Researcher: What sort of surface does the nanobody cover on this PAAR domain-containing protein from the Rhizobium/Agrobacterium group?

The target sequence is: MPQPVSLKGHQHKCPVHDHEGGPITATQQSFVTVNGVAIATVGDVCVCTGIPTDDQIAEGSTLAFVEGKKIARLNDKCAHGGEIVEGITWIKFD

The starting nanobody is: QVQLQESGGGLVQAGGSLRLSCAASGRTFYTGLMGWFRQAPGKEREFVAAINWDNGKIKYVDSVKGRFTISRDNSKNTVYLEMNSLKPEDTAVYYCGALILEEEDPSSLDGKQYWGQGTQVTVSS

A model of the two together, with the target as the first chain:
């Protein structure tokens, strides 16, 4: 099933106690954007806003890449065990 | 459907030059990215260069900066890779890749990754 593409600023949830999830804050690429906002890829930083700490996007599309990095989407997993919970509903990738 | 056709590969001596072409046919109204990847035997496919079709921004992998130049011809839906100062390490199958946004219905786009069949570049010492 194709999933909405995620951008810088989109939220992840984090299951670790007191971490509370938060936005994708640092993207490795600024080459491909939607309305000037960078598409997120595997390895990008998504911060936890409760206890301030960095999480990272760990999974992405197996088919679509920017600069050789897998495109991140709604529901893709993060390193702390959570997932991205936001995406652009009108642009989807498998 | 979009089809990608590479051409321009071949055998060249170290220090030589080649120009690769990739022509896209079919519908490309919403393409966001076209570019080049390469794969040497026994290695993973690696990113080489790409151009963002919408804004013209260009990106290269560090190992080819200053030697390779990517360019486009919008009237022909074609992207080129001019490879100069070639080294044996550049030997690989070069694949054209395109990330294209296709209309599924009036309010949504599907992002699709397309690949060509590849063209062999061999750089002899």
């Amino acid at each position: 099933m194709p999933q909405p593409v995620s951008l810088k600023g989109h939220q992840h949830k984090c299951p670790v106690h007191d971490h509370e999830g938060g936005p994708i804050t640092a993207t490795q690429q600024s080459f491909v954007t939607v309305n000037g906002v960078a598409i997120a890829t595997v390895g990008d930083v998504c911060v936890c806003t409760g206890i301030p700490t960095d999480d990272q996007i760990a999974e992405g599309s197996t088919l679509a890449f920017v600069e050789g990095k897998k495109i991140a989407r709604l529901n893709d997993k993060c390193a702390h065990g959570g997932e991205i919970v936001e995406g652009i509903t009108w642009i989807k990738f498998d | 459907q979009v089809q990608l056709q590479e051409s321009g590969g071949g055998l060249v001596q170290a220090g030589g030059s080649l120009r690769l072409s990739c022509a896209a046919s079919g519908r490309t109204f919403y393409t966001g990215l076209m570019g080049w990847f390469r794969q040497a035997p026994g290695k993973e496919r690696e990113f080489v260069a790409a151009i963002n079709w919408d804004n013209g921004k260009i990106k290269y992998v560090d190992s080819v900066k200053g030697r390779f130049t990517i360019s486009r011809d919008n009237s022909k839906n074609t992207v080129y890779l001019e490879m100069n100062s070639l080294k044996p390490e550049d030997t690989a199958v070069y694949y054209c890749g395109a990330l294209i946004l296709e209309e599924e219905d009036p309010s949504s786009l599907d992002g699709k990754q397309y690949w060509g069949q590849g063209t062999q570049v061999t750089v002899s010492s």

Modeller: A mix of loops and a short strand near the target's C-terminus, with aromatic, aliphatic and charged side chains. All structures and outcomes here are computed, not measured, so they may be mistaken. Numbering runs sequentially along each chain, without an antibody scheme.

Researcher: The first step is L to I at position 109, in the binder's CDR3. Is it predicted to help or hurt?

Modeller: It hurts. Neither the starting design nor this variant docks convincingly, so there are no contacts to explain why.

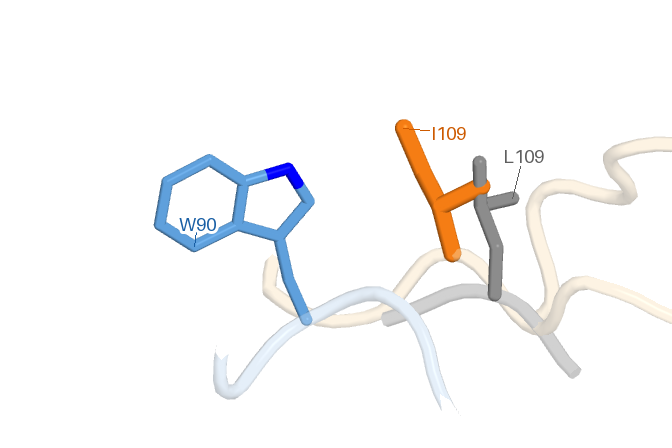
L to I at position 109 near target W90, with the old side chain gray, the new one orange and target residues blue. The close-ups each come from a single predicted structure, whose polar contacts are dashed; the text follows the consensus of the predictions, so the two can differ.

Researcher: From the start again: L to N at position 33 in CDR1, with N to K at 55 and K to H at 59 in CDR2. Tighter or looser predicted binding?

Modeller: Looser. The placement remains uncertain, and no single mutation can be blamed.

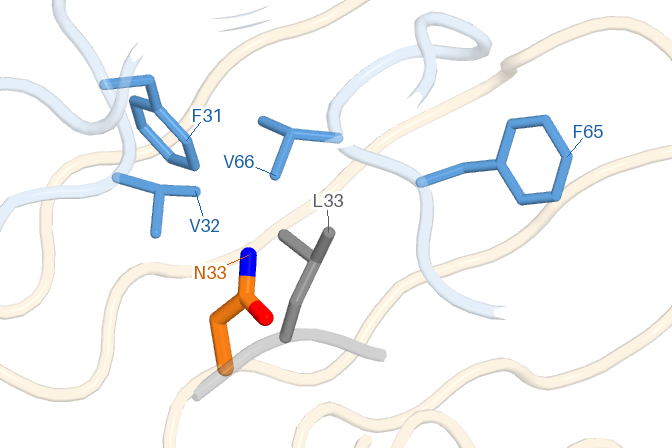
L to N at position 33, with target F31, V32, F65 and V66.

Researcher: Summarise the expected consequence of N to M at position 52 in CDR2, with L to Y at 109 and Q to L at 113 in CDR3.

Modeller: Reduced predicted binding. All three offer sizeable hydrophobic groups, yet no dependable binding arrangement emerges.

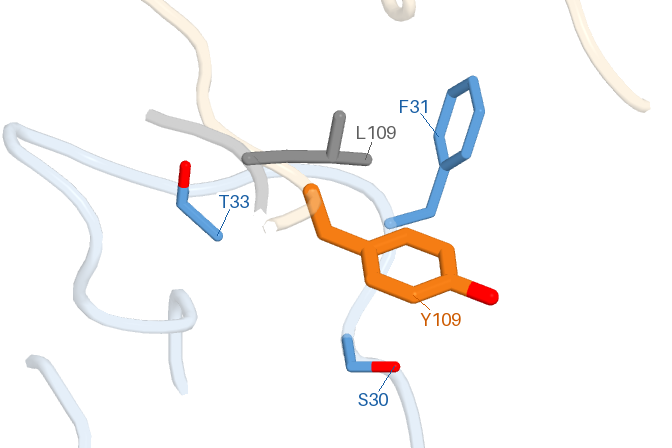
L to Y at position 109, with the old binder overlaid on the new pose, near target S30, F31 and T33.

Researcher: If we swap in A to V at position 50 and N to E at 52 in CDR2, plus S to T at 107 in CDR3, does the modelled hold change?

Modeller: Yes, it weakens. The pose is still unresolved, so the cause is unclear and the start remains the current lead.

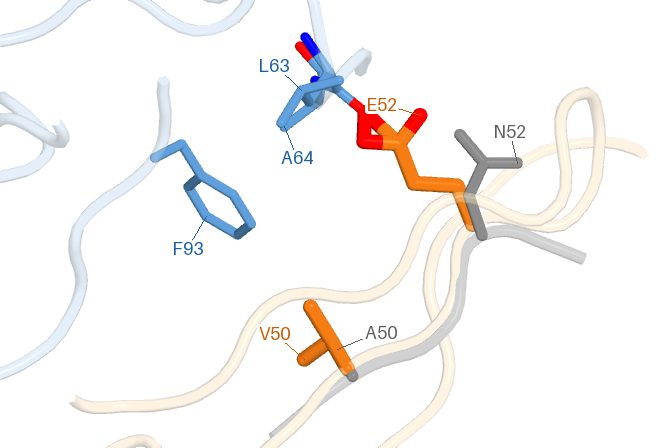
N to E at position 52 and A to V at 50, with the old binder overlaid on the new pose, near target L63, A64 and F93.

Researcher: Next come K to D at position 57 in CDR2, with D to V at 110 and Q to T at 113 in CDR3. None has an established contact. Help or hurt?

Modeller: They help greatly in the prediction, and all carry into the current lead. A clear pose appears: binder D57 lies against target F31, and binder V110 against target P2. Binder T113 rests on target F65 and hydrogen-bonds to its backbone, while pairing backbone to backbone with target L63. Valine and threonine favor extended chains, which may suit this pairing, but the credit is shared.

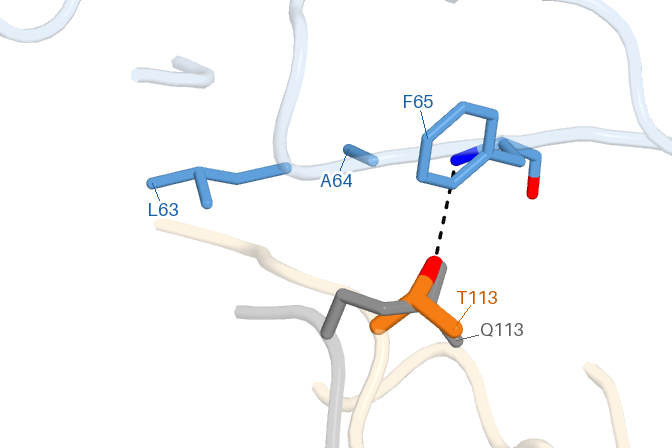
Q to T at position 113, with target L63, A64 and F65.

Researcher: Now T to I at position 31 in CDR1, where the binder's threonine makes no lasting contact. Tighter or looser?

Modeller: Tighter, as modelled, and it joins the current lead. The isoleucine has no lasting contact either, so the interface doesn't explain the gain.

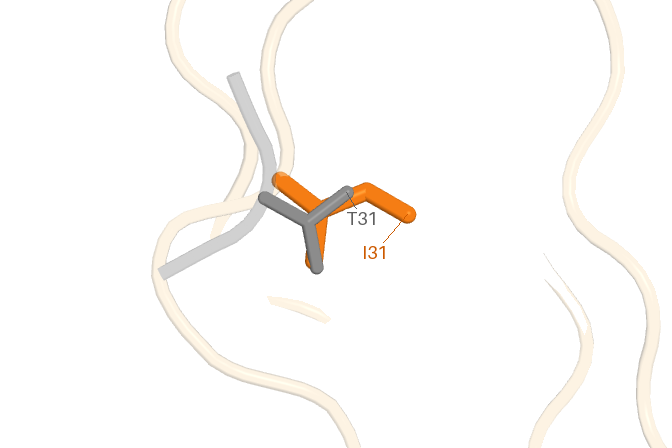
T to I at position 31, with no target residue close enough to draw.

Researcher: Binder G32, next door, also has no stable partner. Summarise the effect of G to L at position 32.

Modeller: Essentially unaltered predicted binding, so glycine stays. The leucine only grazes target F93, probably burying too little surface to matter.

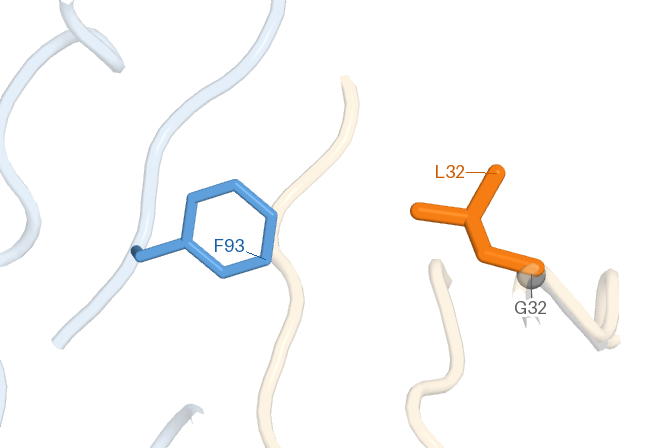
G to L at position 32, with target F93.

Researcher: Binder V110 sits against target P2. If we swap in V to D at position 110, does the hold differ?

Modeller: Yes, it is predicted to weaken sharply. The aspartate merely brushes target P2 and K92. Binder E104 also loses its salt bridge to target K92, and binder K112 its packing on target L63. A carboxylate is probably a poor substitute for a nonpolar group against the proline ring.

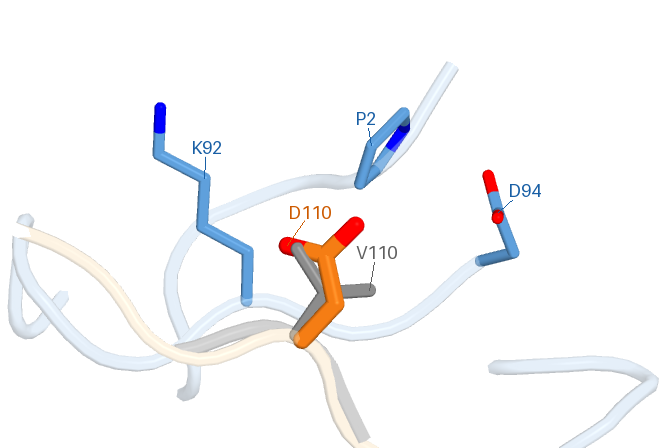
V to D at position 110, with target P2, K92 and D94.

Researcher: Take D to K at position 57, V to D at 110 and T to Q at 113. The old residues meet target F31, P2, and L63 with F65, respectively. Help or hurt?

Modeller: They hurt badly in the prediction, and the defined pose disappears. This restores three starting residues, showing that binder I31 can't sustain the interface without that trio.

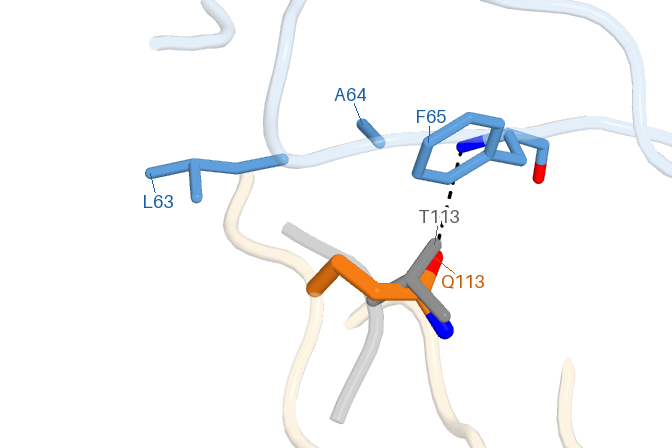
T to Q at position 113, with target L63, A64 and F65.

Researcher: Binder G111 in CDR3 forms a backbone hydrogen bond with the backbone of target K92. Tighter or looser after G to Y at position 111?

Modeller: Far looser, by prediction, with no reliable pose. Backbone pairing brings the chains close, and there may be no room for a ring.

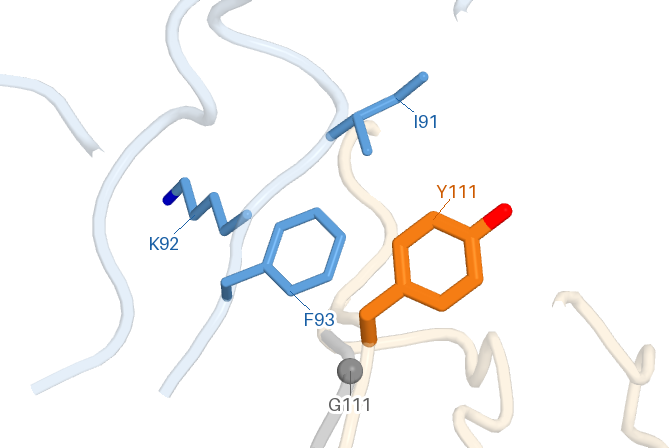
G to Y at position 111, with target I91, K92 and F93.

Researcher: Binder S107 just skims target W90. Summarise the consequence of S to Q at position 107.

Modeller: Predicted binding is about the same, and serine stays. Glutamine skims W90 too, suggesting that this position lies at the rim.

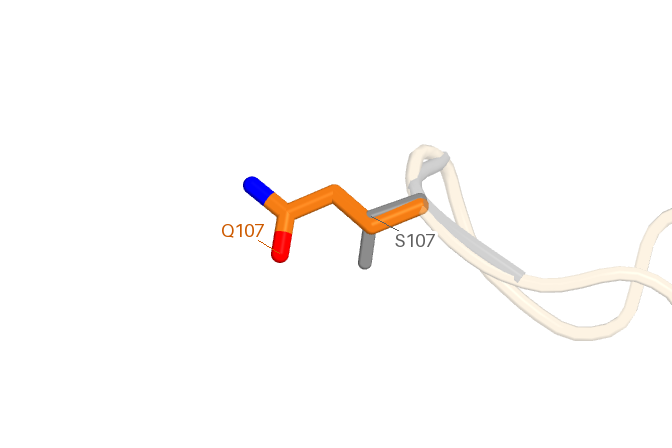
S to Q at position 107, with no target residue close enough to draw.

Researcher: In CDR3, binder L99 nestles against target A64, I71 and F93, while binder G111 and T113 bond to the target's backbone. With L to V at position 99, G to Q at 111 and T to R at 113, does the hold change?

Modeller: Yes, the modelled hold is much weaker and the docking becomes uncertain. A shorter hydrophobe and crowding at both backbone contacts could each contribute.

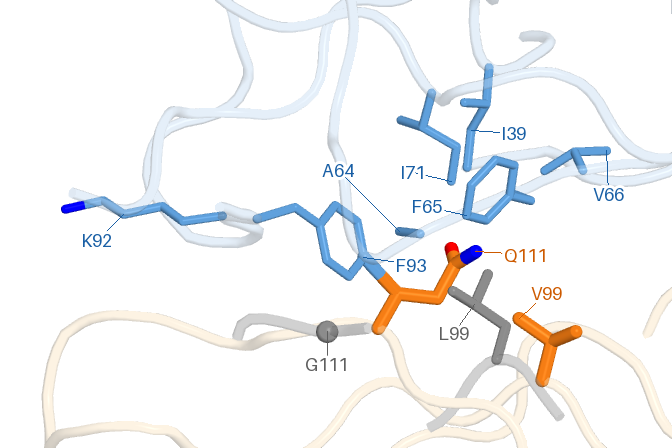
G to Q at position 111 and L to V at 99, with target A64, F65, I71, K92 and F93 among those drawn.

Researcher: Consider L to V at position 99 with S to V at 108 and V to K at 110. Binder S108 rests on target W90, and the other two have the partners already described. Help or hurt?

Modeller: They are predicted to hurt severely. Binder V99 reaches only target F93, and binder V108 lies on target K92. Binder K110 keeps target P2 and forms a salt bridge with target D94. Meanwhile, binder L101 loses target F93, and binder E104 its bridge to target K92. The new charge pair apparently can't make up for thinner packing.

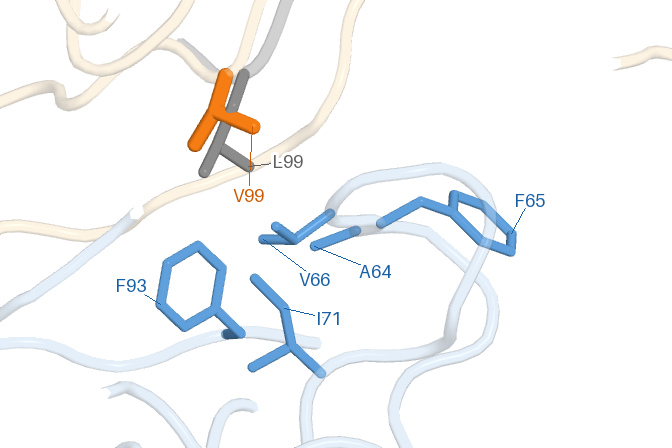
L to V at position 99, with target A64, F65, V66, I71 and F93.

Researcher: Binder L33 contacts target V32 and V66, binder I58 in CDR2 grazes target F31, and binder V110 covers target P2. Tighter or looser after L to A at position 33, I to T at 58 and V to T at 110?

Modeller: Looser, in the model. Binder A33 only brushes target F31 and V32, while binder T58 and T110 keep the old contacts. Binder L99 slips off target A64, and the bridge from binder E104 goes. Each mutation removes hydrophobic surface, a plausible shared cause.

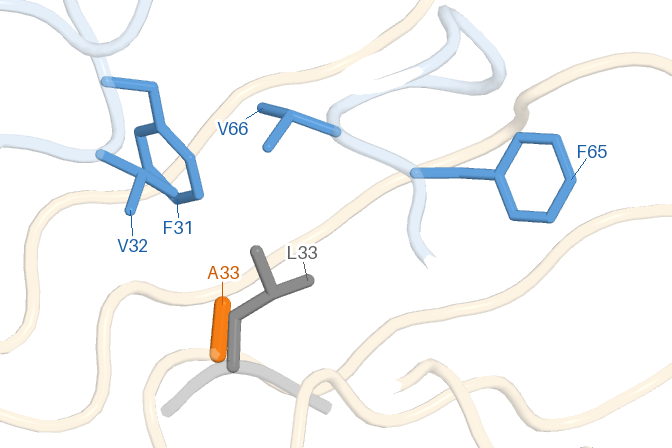
L to A at position 33, with target F31, V32, F65 and V66.

Researcher: Summarise the effect of G to R at position 111, where the binder's glycine pairs with target K92.

Modeller: Greatly reduced predicted binding, with no trustworthy pose. Flexible arginine fares like aromatic tyrosine, which suggests a need for glycine's small size or backbone freedom.

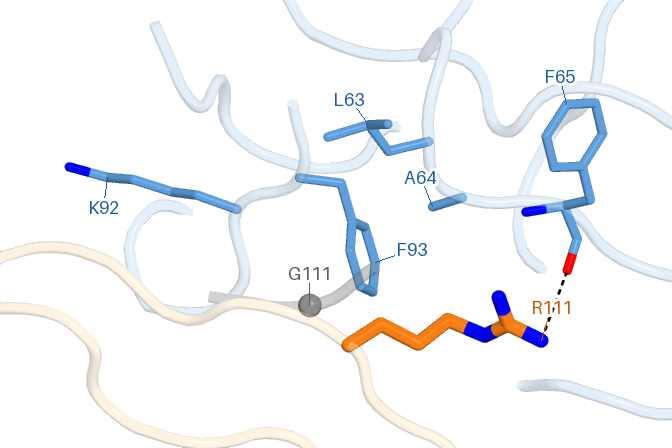
G to R at position 111, with target L63, A64, F65, K92 and F93.

Researcher: Binder K59 lies against target F31 and E67, forming a salt bridge with the latter. Binder S107 skims target W90, and binder V110 meets target P2. With K to H at position 59, S to R at 107 and V to Q at 110, does the hold differ?

Modeller: Yes, it is expected to loosen drastically, and the pose is lost. Histidine, shorter and mostly neutral, would struggle to keep that bridge, and position 110 turns polar again. The effects can't be separated.

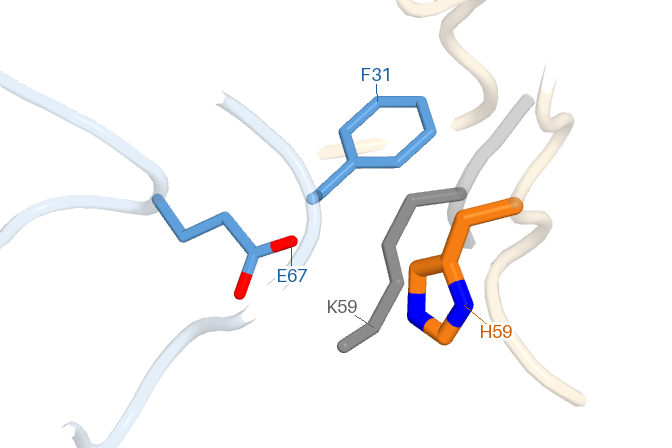
K to H at position 59, with target F31 and E67.

Researcher: Next are L to E at position 33, with D to G at 105 and K to R at 112 in CDR3. Binder L33 touches target V32 and V66, binder D105 has no stable partner, and binder K112 leans on target L63. Help or hurt?

Modeller: They help, as predicted, and all enter the current lead. Binder E33 gives up target V32 but keeps V66 and hydrogen-bonds to the backbone of target E67. Binder R112 stays on target L63, and binder G105 remains without a partner. Binder G111 gains a backbone bond with target D94, although binder F37 leaves target E67 and the bridge from binder E104 is lost. The new hydrogen bonds may outweigh those losses, but no mutation is isolated.

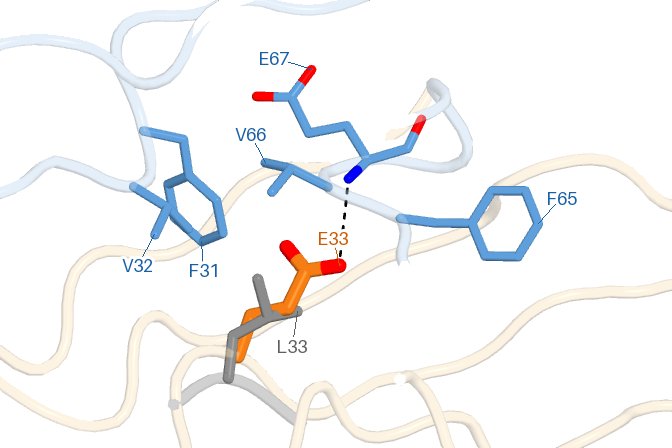
L to E at position 33, with target F31, V32, F65, V66 and E67.

Researcher: In the current lead, binder S108 has only a glancing contact with target W90. Tighter or looser after S to I at position 108?

Modeller: Neither, really, in the prediction, so serine stays. Isoleucine does settle against W90, but the fuller contact brings no clear benefit.

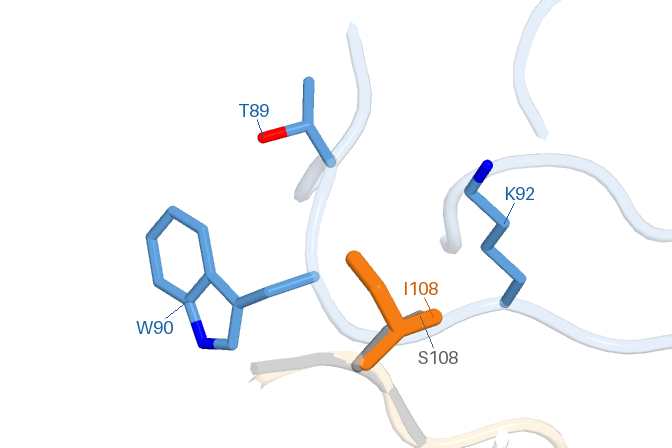
S to I at position 108, with target T89, W90 and K92.

Researcher: Which design comes out best overall?

Modeller: The one carrying binder I31, E33, D57, G105, V110, R112 and T113. It has a well-defined modelled interface and far better predicted binding than the start.

Its sequence is: QVQLQESGGGLVQAGGSLRLSCAASGRTFYIGEMGWFRQAPGKEREFVAAINWDNGDIKYVDSVKGRFTISRDNSKNTVYLEMNSLKPEDTAVYYCGALILEEEGPSSLVGRTYWGQGTQVTVSS

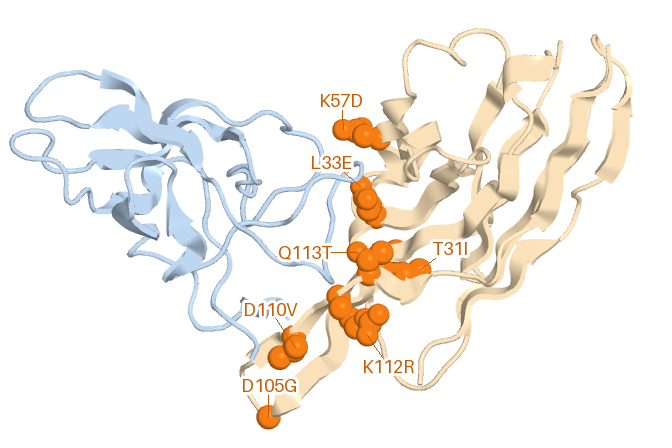
The whole final complex, with the target pale blue, the binder pale orange and side chains that differ from the start as orange spheres.

Researcher: So what does this target want from a binder?

Modeller: The predictions favor an extended CDR3 that pairs with the target's backbone: binder L109 with target W90 and K92, binder G111 with target K92 and D94, and binder T113 with target L63 and F65. Glycine at 111 and nonpolar valine at 110, against target P2, have the most direct support.

Nonpolar packing surrounds that pairing. Binder L99 spans target A64, I71 and F93, with binder L101 also on F93. Binder R112 covers target L63, and framework W115 covers target F65.

Elsewhere, binder A50, N52, D57 and K59 gather around target F31. The favored design has a long, positive side chain at 59 for target E67, and one at 33 that both reaches target V66 and accepts a backbone hydrogen bond. Framework F47 and F37 rest on target E67 and G68, respectively.

The predictions argue against bulk at 111, charged or polar groups at 110 and, less directly, shortening 99 or replacing the lysine at 59. They show little reward for extra contact at 32 or 108, or a longer side chain at 107.